Client: How does an antibody grip a surface where greasy leucines sit beside charged glutamates and a loop's exposed backbone? That is the site on HypA, a hydrogenase maturation factor from Eubacteriales.

The target sequence: MHELSITEHLLEYCLTKAAEQNAVKIRSVRLCIGALKGIVPECIQTYLDLLAEGTIAEGMQVQAKILPLKIRCKDCGRNSEISSRQLFCPHCKGLHLQILSGKEFYIDSLEVDIDGNQSLTSDHGME

The starting antibody Fv, with heavy (HC) and light (LC) chains each numbered sequentially: VH: QVQLVESGPGLVQPSQSLSITCTVSGFPLTIYSVHWVRQSPGKGLEWLGVIDGDGDTYYNAAFISRLSITKDNSKSQVFFKMNSLQPNDTAVYYCDRENPFMRALLYWGQGTLVTVSA VL: DVLMTQSPLSLPVSLGDQASISCRSSQTLLDDYGSNYLEWYLQKPGQSPKLLIYKARWRLYGVPDRFSGSGSGTDFTLKISRVEAEDLGVYYCFQSLQYPHTFGGGTKLEIK

Modelled complex:
């Protein structure tokens, strides 16, 4: 499945970044996902629960922020924020769109516990 | 809490068949692969084969002519059958659950000793 | 099949020593994406093997940091920085890159 492969790569990335910071546990990840990606954050969480077993990411929570689809209409020149299910200009109904945002997929931050007696409230350690 | 428990006959006569049942809990057999491994004094740890979530199998070539692995997803049971046992098949037999990210055998049963009389 | 060769076969130590165990594979264990599918197990007397290290270098959660895995391709090493009594037993390497999966012959870590 598409989300399974994404989740495998996400997990490898998170483990690598946590190791660079000498983290002993990964608590959560904040993802920014463009509206055009069609990625279901709940599927990522489900696959992560399966894959992270036995790693320092076991029990890691996914916090997803959906970034809006913003376009410039090539037919009328106006900018709009639109739904990913309504791929037309809301002003002129034109179909020739330049995508300004909505294709993103990235990690915004990791919340980790750092070795050396740090509190479980340590956050933003991996931005 | 993931658990695997092997149940086998203990003693087998030469040339007879071995049947072991692996009863699992804490995970669905429709998703996770279950592997079989044995351990003998002469040969150490040997990987015997696997059944995946779809029910597809792969057998170690050394055993393929006499090994069959099947399962019943609804009963959470995996069945191991090996024909034509000889004294050098005496070993502890394990069933193991894979972690698909690691491809490692993360959970092991306690094992069941199978002795083939001389 | 991928042959897995461990050395030494027996490693006598005093408590507190550093220990180093080698595993070599007859073929690369590195996949197309840069991961080495090499695992290390410890089997204590009377117990099933237990996973310590996955993908050559990653400790299973809860494994003490005195254990470290290293290496790539065909040559791998497990190190124990300060051997404790609970570390005694037989260590096995295992390749999970391809079927059939194969184990090394084992290295017995024991007291001098």
């Amino acid at each position: 499945m598409h989300e399974l492969s994404i989740t495998e790569h996400l997990l490898e990335y998170c483990l690598t970044k946590a190791a660079e910071q000498n983290a002993v546990k990964i608590r959560s990840v904040r993802l920014c996902i463009g509206a055009l990606k069609g990625i279901v954050p709940e599927c990522i969480q489900t696959y992560l629960d399966l894959l992270a077993e036995g790693t320092i990411a076991e029990g890691m929570q996914v916090q997803a922020k959906i970034l809006p689809l913003k376009i410039r209409c090539k037919d009328c020149g106006r900018n709009s924020e639109i739904s990913s299910r309504q791929l037309f200009c809301p002003h002129c109904k034109g179909l020739h769109l330049q995508i300004l945002s909505g294709k993103e997929f990235y990690i915004d931050s990791l919340e980790v516990d750092i070795d050396g007696n740090q509190s479980l409230t340590s956050d933003h350690g991996m931005e | 809490q993931v658990q695997l428990v092997e149940s086998g006959p203990g003693l087998v006569q030469p040339s007879q068949s071995l049947s072991i049942t692996c009863t699992v809990s804490g995970f669905p057999l429709t998703i996770y692969s279950v592997h079989w491994v044995r351990q003998s004094p002469g040969k150490g740890l040997e990987w015997l084969g696997v059944i995946d979530g779809d029910g597809d199998t792969y057998y170690n070539a050394a055993f393929i002519s006499r090994l069959s692995i099947t399962k019943d997803n609804s009963k959470s049971q995996v069945f191991f059958k090996m024909n034509s046992l000889q004294p050098n098949d005496t070993a502890v037999y394990y069933c193991d659950r894979e972690n698909p990210f690691m491809r490692a055998l993360l959970y092991w049963g306690q094992g069941t000793l199978v002795t083939v009389s001389a | 099949d991928v042959l897995m060769t461990q050395s030494p076969l027996s490693l006598p130590v005093s408590l507190g020593d550093q220990a180093s165990i080698s595993c070599r594979s007859s073929q690369t264990l590195l996949d197309d994406y840069g991961s080495n599918y090499l695992e290390w197990y410890l089997q204590k007397p009377g117990q099933s093997p237990k996973l310590l290290i996955y993908k050559a270098r990653w400790r299973l959660y809860g494994v003490p940091d005195r254990f470290s895995g290293s290496g790539s391709g065909t040559d791998f090493t497990l190190k124990i920085s300060r051997v404790e009594a609970e570390d005694l037993g037989v260590y096995y390497c295992f390749q999970s890159l391809q079927y059939p999966h194969t184990f090394g012959g084992g290295t017995k870590l024991e007291i001098k």

Consultant: It has to cover the nonpolar side chains while giving the polar groups partners. The target's helices present Leu11, Glu12, Leu15, Thr16, Leu50 and Leu51, and a loop adds Glu53 through Ile56. All the structures here are computed, so every binding effect is a prediction rather than a measurement. Each variant is compared with the running best, initially the starting design.

Client: What's the binding verdict on HC F101Y?

Consultant: Unfavorable: weaker predicted binding. HC Phe101, in CDR-H3, lies against target Leu11, Glu12, Leu15 and Leu51. Tyrosine adds a hydroxyl that may be costly to bury among leucines, but the variant has no reliable pose to confirm that.

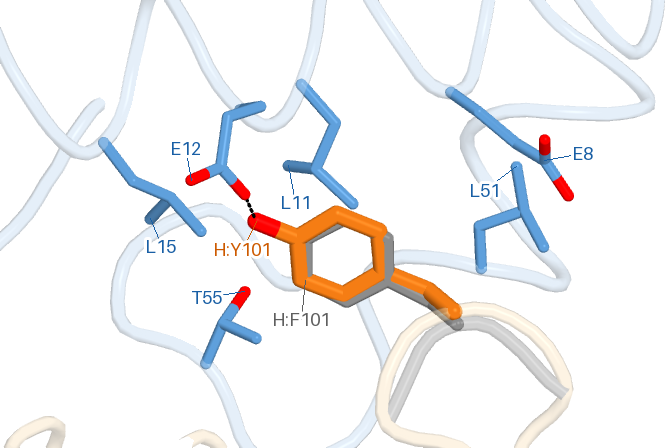
HC F101Y near target Leu11, Glu12, Leu15 and Leu51, with the old side chain gray, the new one orange and target residues blue. Only one of the repeated predictions is pictured each time, with dashes for its possible hydrogen bonds; some don't hold up in repeat predictions, and the text doesn't count them.

Client: Does HC F101W improve binding to the target?

Consultant: No, it is predicted to make binding worse. The tryptophan's placement is uncertain. Since both alternatives add bulk and a polar group, I infer that this leucine patch suits a plain phenyl ring.

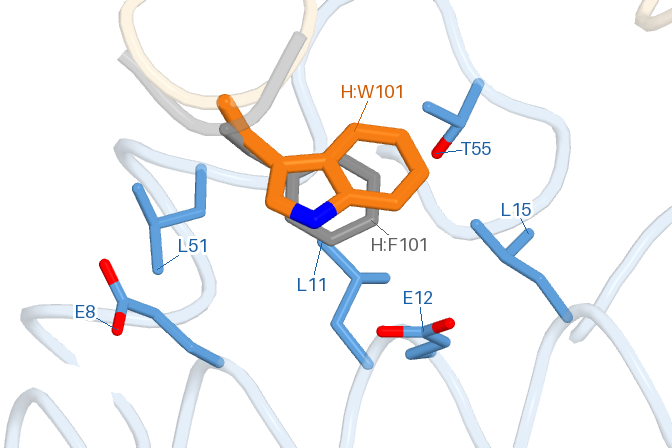
HC F101W with target Leu11, Glu12, Leu15 and Leu51.

Client: Is binding preserved, improved, or reduced following HC Y32W?

Consultant: Reduced, in the prediction. HC Tyr32, in CDR-H1, rests on target Leu50. Tryptophan offers more nonpolar surface but may not fit there; the model can't place this variant with confidence.

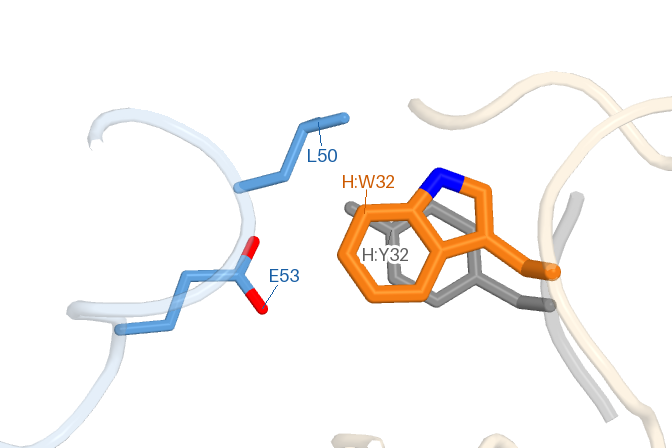
HC Y32W beside target Leu50 and Glu53.

Client: Does HC P100V improve binding, or is it a liability?

Consultant: It's a predicted liability. HC Pro100 touches target Leu51 and restricts the CDR-H3 backbone just before HC Phe101. Valine is also nonpolar, so the loss may concern loop shape, though no dependable pose shows it.

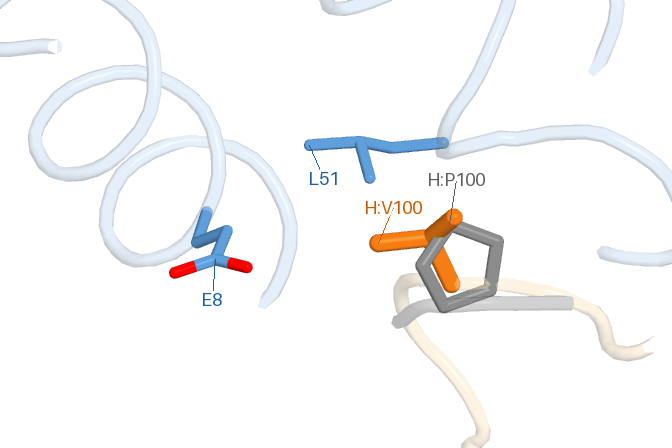
HC P100V laid onto the earlier design's pose, with target Glu8 and Leu51.

Client: What's the verdict on LC R57Y?

Consultant: Unfavorable: binding is expected to weaken. LC Arg57, in CDR-L2, only grazes target Thr16, and the tyrosine variant's pose is unresolved. So faint a contact doesn't explain the result.

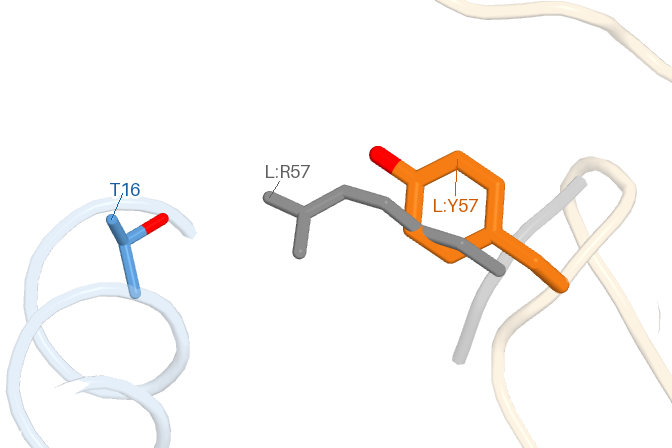
LC R57Y next to target Thr16.

Client: Does LC K55N improve binding?

Consultant: No, modelled binding gets worse. LC Lys55, also in CDR-L2, forms a salt bridge with target Glu12. Asparagine is shorter and uncharged, so losing that pairing is the likely cost, although the new geometry is uncertain.

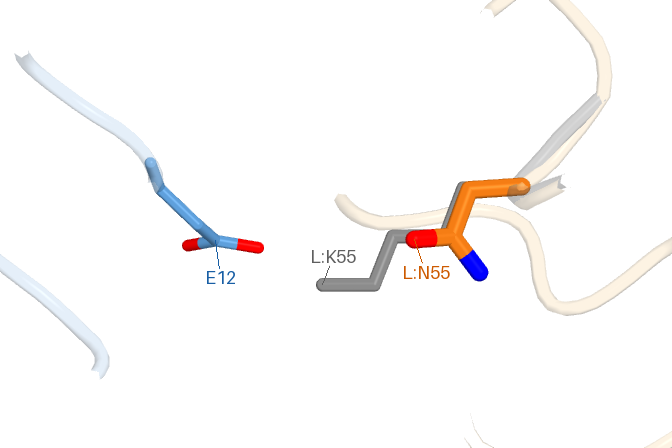
LC K55N superimposed on the earlier design's pose, with target Glu12.

Client: Is binding preserved, improved, or reduced after LC L60F?

Consultant: Reduced, by the computed comparison. LC Leu60 in CDR-L2 lies against target Gly54, which has no side chain and allows a close approach to the backbone. A rigid ring may fit that spot poorly, but there is no trustworthy pose to check.

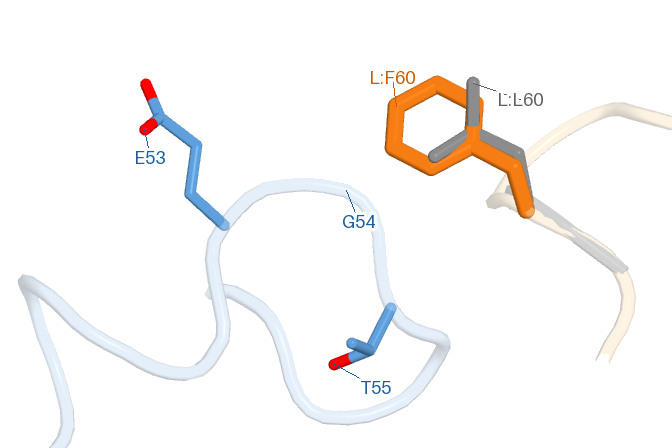
LC L60F laid onto the earlier design's pose, with target Glu53, Gly54 and Thr55.

Client: Does LC Y61W help binding, or is it a liability?

Consultant: A liability, the model predicts. LC Tyr61 in CDR-L2 contacts target Lys25, Thr55 and Ile56, while its backbone hydrogen-bonds to that of target Gly54. Tryptophan could keep that bond in principle, yet its bulk might displace the backbone. Its position remains doubtful.

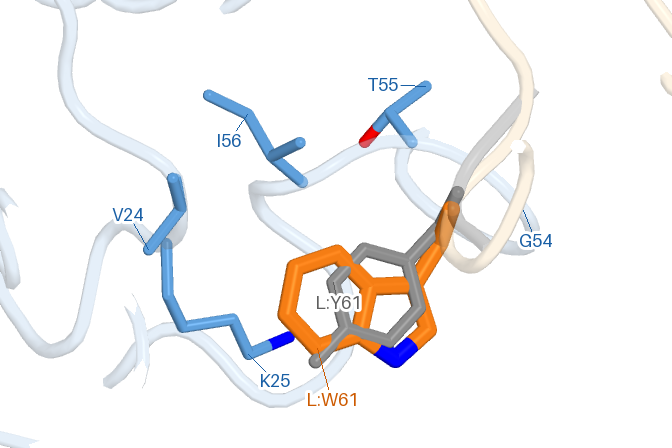
LC Y61W among target Lys25, Gly54, Thr55 and Ile56.

Client: What's the binding verdict on HC Y107L?

Consultant: Indifferent: no real change is predicted. HC Tyr107, in CDR-H3, both leans on target Glu53 and hydrogen-bonds to it. Leucine's side chain cannot make that bond, which suggests it is dispensable, though the pose is uncertain. The starting design remains the running best.

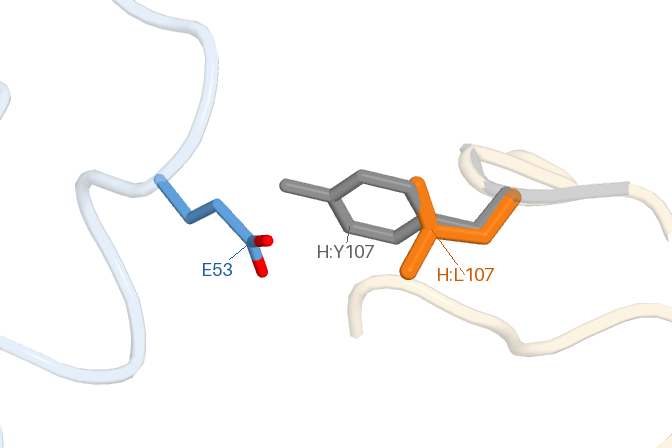
HC Y107L beside target Glu53.

Client: Does HC N99R improve binding to the target?

Consultant: No, it worsens predicted binding. HC Asn99, in CDR-H3, hydrogen-bonds to the backbone of target Glu53. Arginine can donate hydrogen bonds too, but its large charged tip may be hard to accommodate there. With no settled pose, that is conjecture.

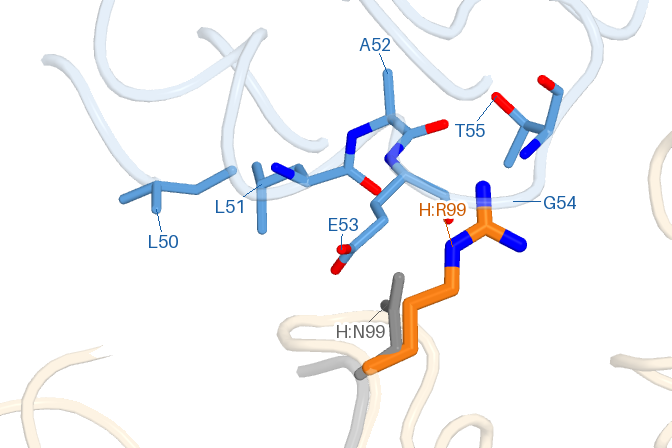
HC N99R overlaid on the earlier design's pose, with target Leu50 through Thr55.

Client: Is binding preserved, improved, or reduced with LC S35G?

Consultant: Reduced, according to the model. LC Ser35, in CDR-L1, just brushes target Glu12. Glycine removes a hydroxyl and loosens the backbone, and either could matter, but this slim contact and an unreliable variant pose leave the cause open.

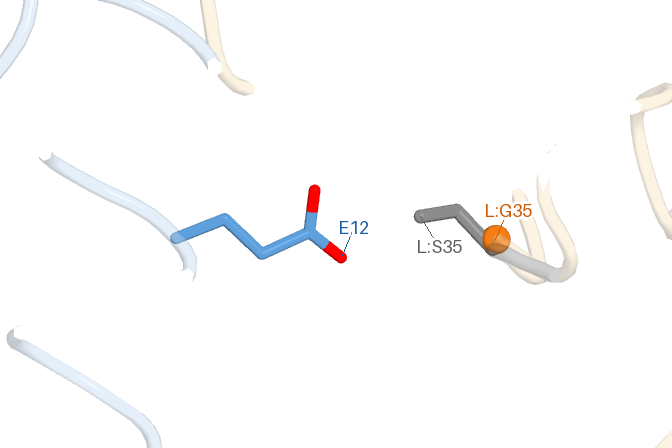
LC S35G near target Glu12.

Client: Does LC L60N improve binding, or is it a liability?

Consultant: It's expected to be a liability. Asparagine puts a polar amide where leucine covers target Gly54, and the resulting pose is unclear. Taken with the phenylalanine variant, this suggests that both leucine's shape and its nonpolar character count.

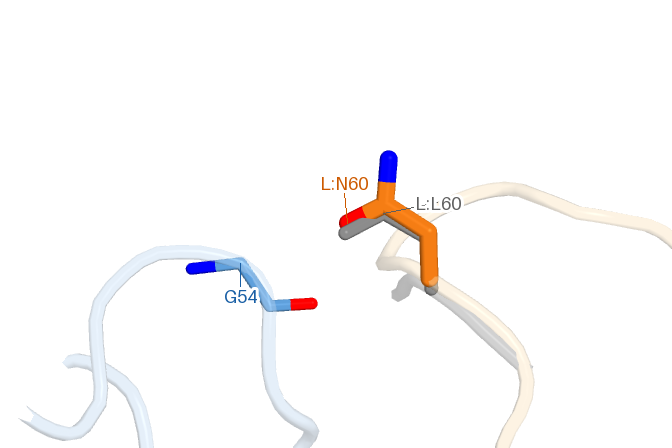
LC L60N laid onto the earlier design's pose, with target Gly54.

Client: What's the verdict on HC N99Q?

Consultant: Favorable: much stronger predicted binding. Glutamine keeps the hydrogen bond to the backbone of target Glu53 and adds one to the backbone of target Leu51. Its extra methylene apparently lets a neutral amide bridge from helix to loop, without arginine's bulk or charge. This variant becomes the running best, and the replacement carries forward.

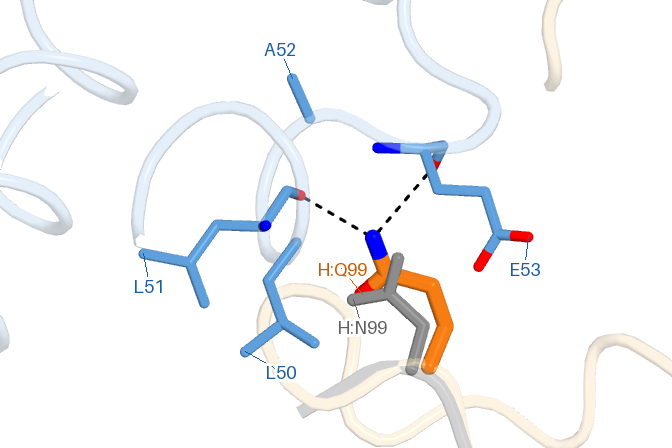
HC N99Q with target Leu50, Leu51, Ala52 and Glu53.

Client: Does HC R97N improve binding on that background?

Consultant: No, computed binding is worse. HC Arg97, at the base of CDR-H3, forms a salt bridge with target Glu53, whereas asparagine makes no lasting contact. LC Tyr54 also loses target Thr55, and LC Trp58 loses target Leu15, so the charge pair may help seat both chains.

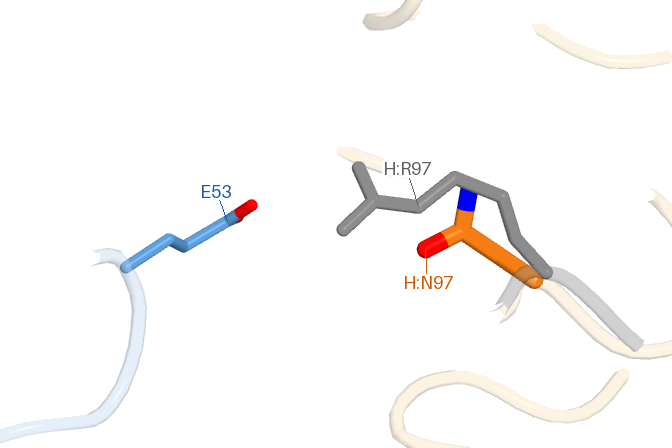
HC R97N beside target Glu53.

Client: Is binding preserved, improved, or reduced following LC W58F?

Consultant: Improved, in the prediction. In the running best, LC Trp58 of CDR-L2 lies on target Leu15 and Ala19; phenylalanine covers Leu15 and Thr16 instead. LC Tyr33 gains contact with target His9 and LC Arg57 hydrogen-bonds to target Thr16, while LC Tyr61 gives up target Thr55. The smaller ring may let the light chain settle better along the helix. This becomes the running best, retaining HC N99Q.

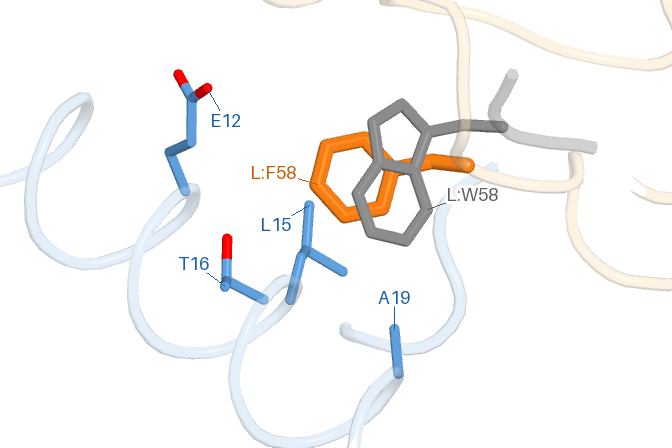
LC W58F with target Glu12, Leu15, Thr16 and Ala19.

Client: Does LC Y54N improve binding, or is it a liability?

Consultant: The prediction makes it a liability. LC Tyr54 is a framework residue whose ring meets target Thr55. Asparagine holds no steady contact, and LC Leu60 comes off target Gly54. LC Arg57 gains packing against target Thr16, and LC Phe58 against target Glu12, but that seemingly fails to offset the looser hold on the loop.

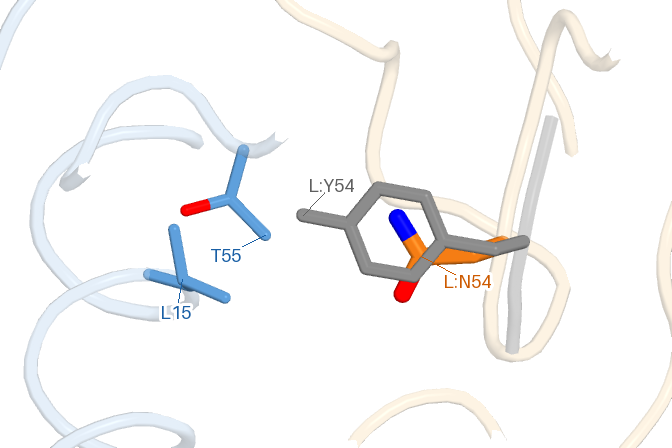
LC Y54N with target Leu15 and Thr55.

Client: What's the binding verdict on LC F58Y?

Consultant: Unfavorable: weaker modelled binding. Tyrosine keeps target Leu15 and trades packing on target Thr16 for a hydrogen bond to it, while LC Tyr33 loses target His9. A new hydrogen bond need not repay the cost of taking its partners out of water. As with tryptophan, the larger, more polar ring seems to sit less well than phenylalanine.

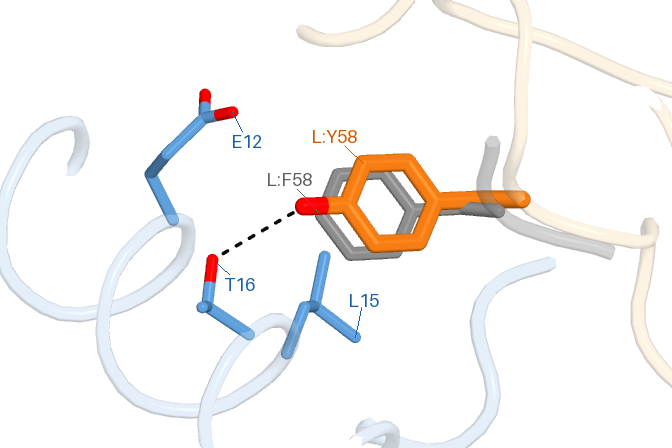
LC F58Y with target Glu12, Leu15 and Thr16.

Client: Which design comes out best overall?

Consultant: The one carrying HC N99Q and LC W58F. It is predicted to bind far better than the start, and its interface is modelled with confidence.

Its sequence: VH: QVQLVESGPGLVQPSQSLSITCTVSGFPLTIYSVHWVRQSPGKGLEWLGVIDGDGDTYYNAAFISRLSITKDNSKSQVFFKMNSLQPNDTAVYYCDREQPFMRALLYWGQGTLVTVSA VL: DVLMTQSPLSLPVSLGDQASISCRSSQTLLDDYGSNYLEWYLQKPGQSPKLLIYKARFRLYGVPDRFSGSGSGTDFTLKISRVEAEDLGVYYCFQSLQYPHTFGGGTKLEIK

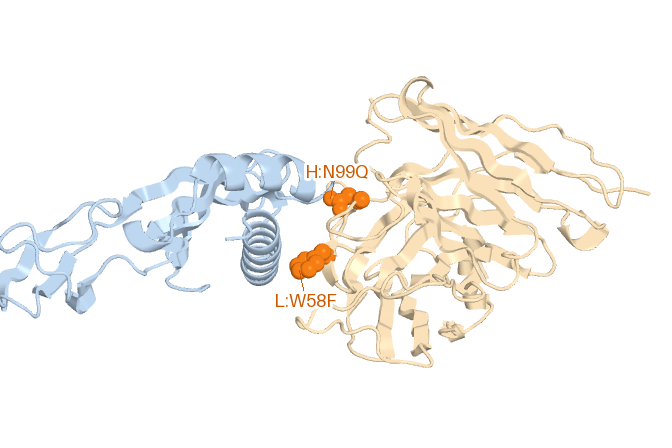
The whole final complex, with the target pale blue, the binder pale orange and side chains that differ from the start as orange spheres.

Client: So what does this target want from a binder?

Consultant: The predictions favor plain phenyl rings on its helical leucines: HC Phe101 over target Leu11, Leu15 and Leu51, and LC Phe58 over target Leu15 and Thr16. They favor a neutral amide with enough reach, HC Gln99, for the backbone of target Leu51 and Glu53. The glutamates call for positive partners, HC Arg97 for target Glu53 and LC Lys55 for target Glu12.

Around that core, they favor HC Tyr32 on target Leu50, and LC Tyr54, Leu60 and Tyr61 along the target's Gly54 to Ile56 stretch. HC Pro100, LC Ser35 and LC Arg57 also seem worth keeping, for less certain reasons, while HC position 107 appears to tolerate leucine.

They argue against enlarging the contacting rings, adding hydroxyls to the two phenylalanines, putting arginine at HC position 99, or swapping a salt bridge or packing side chain for asparagine. Where a variant's pose is uncertain, the predicted direction deserves more weight than the structural explanation.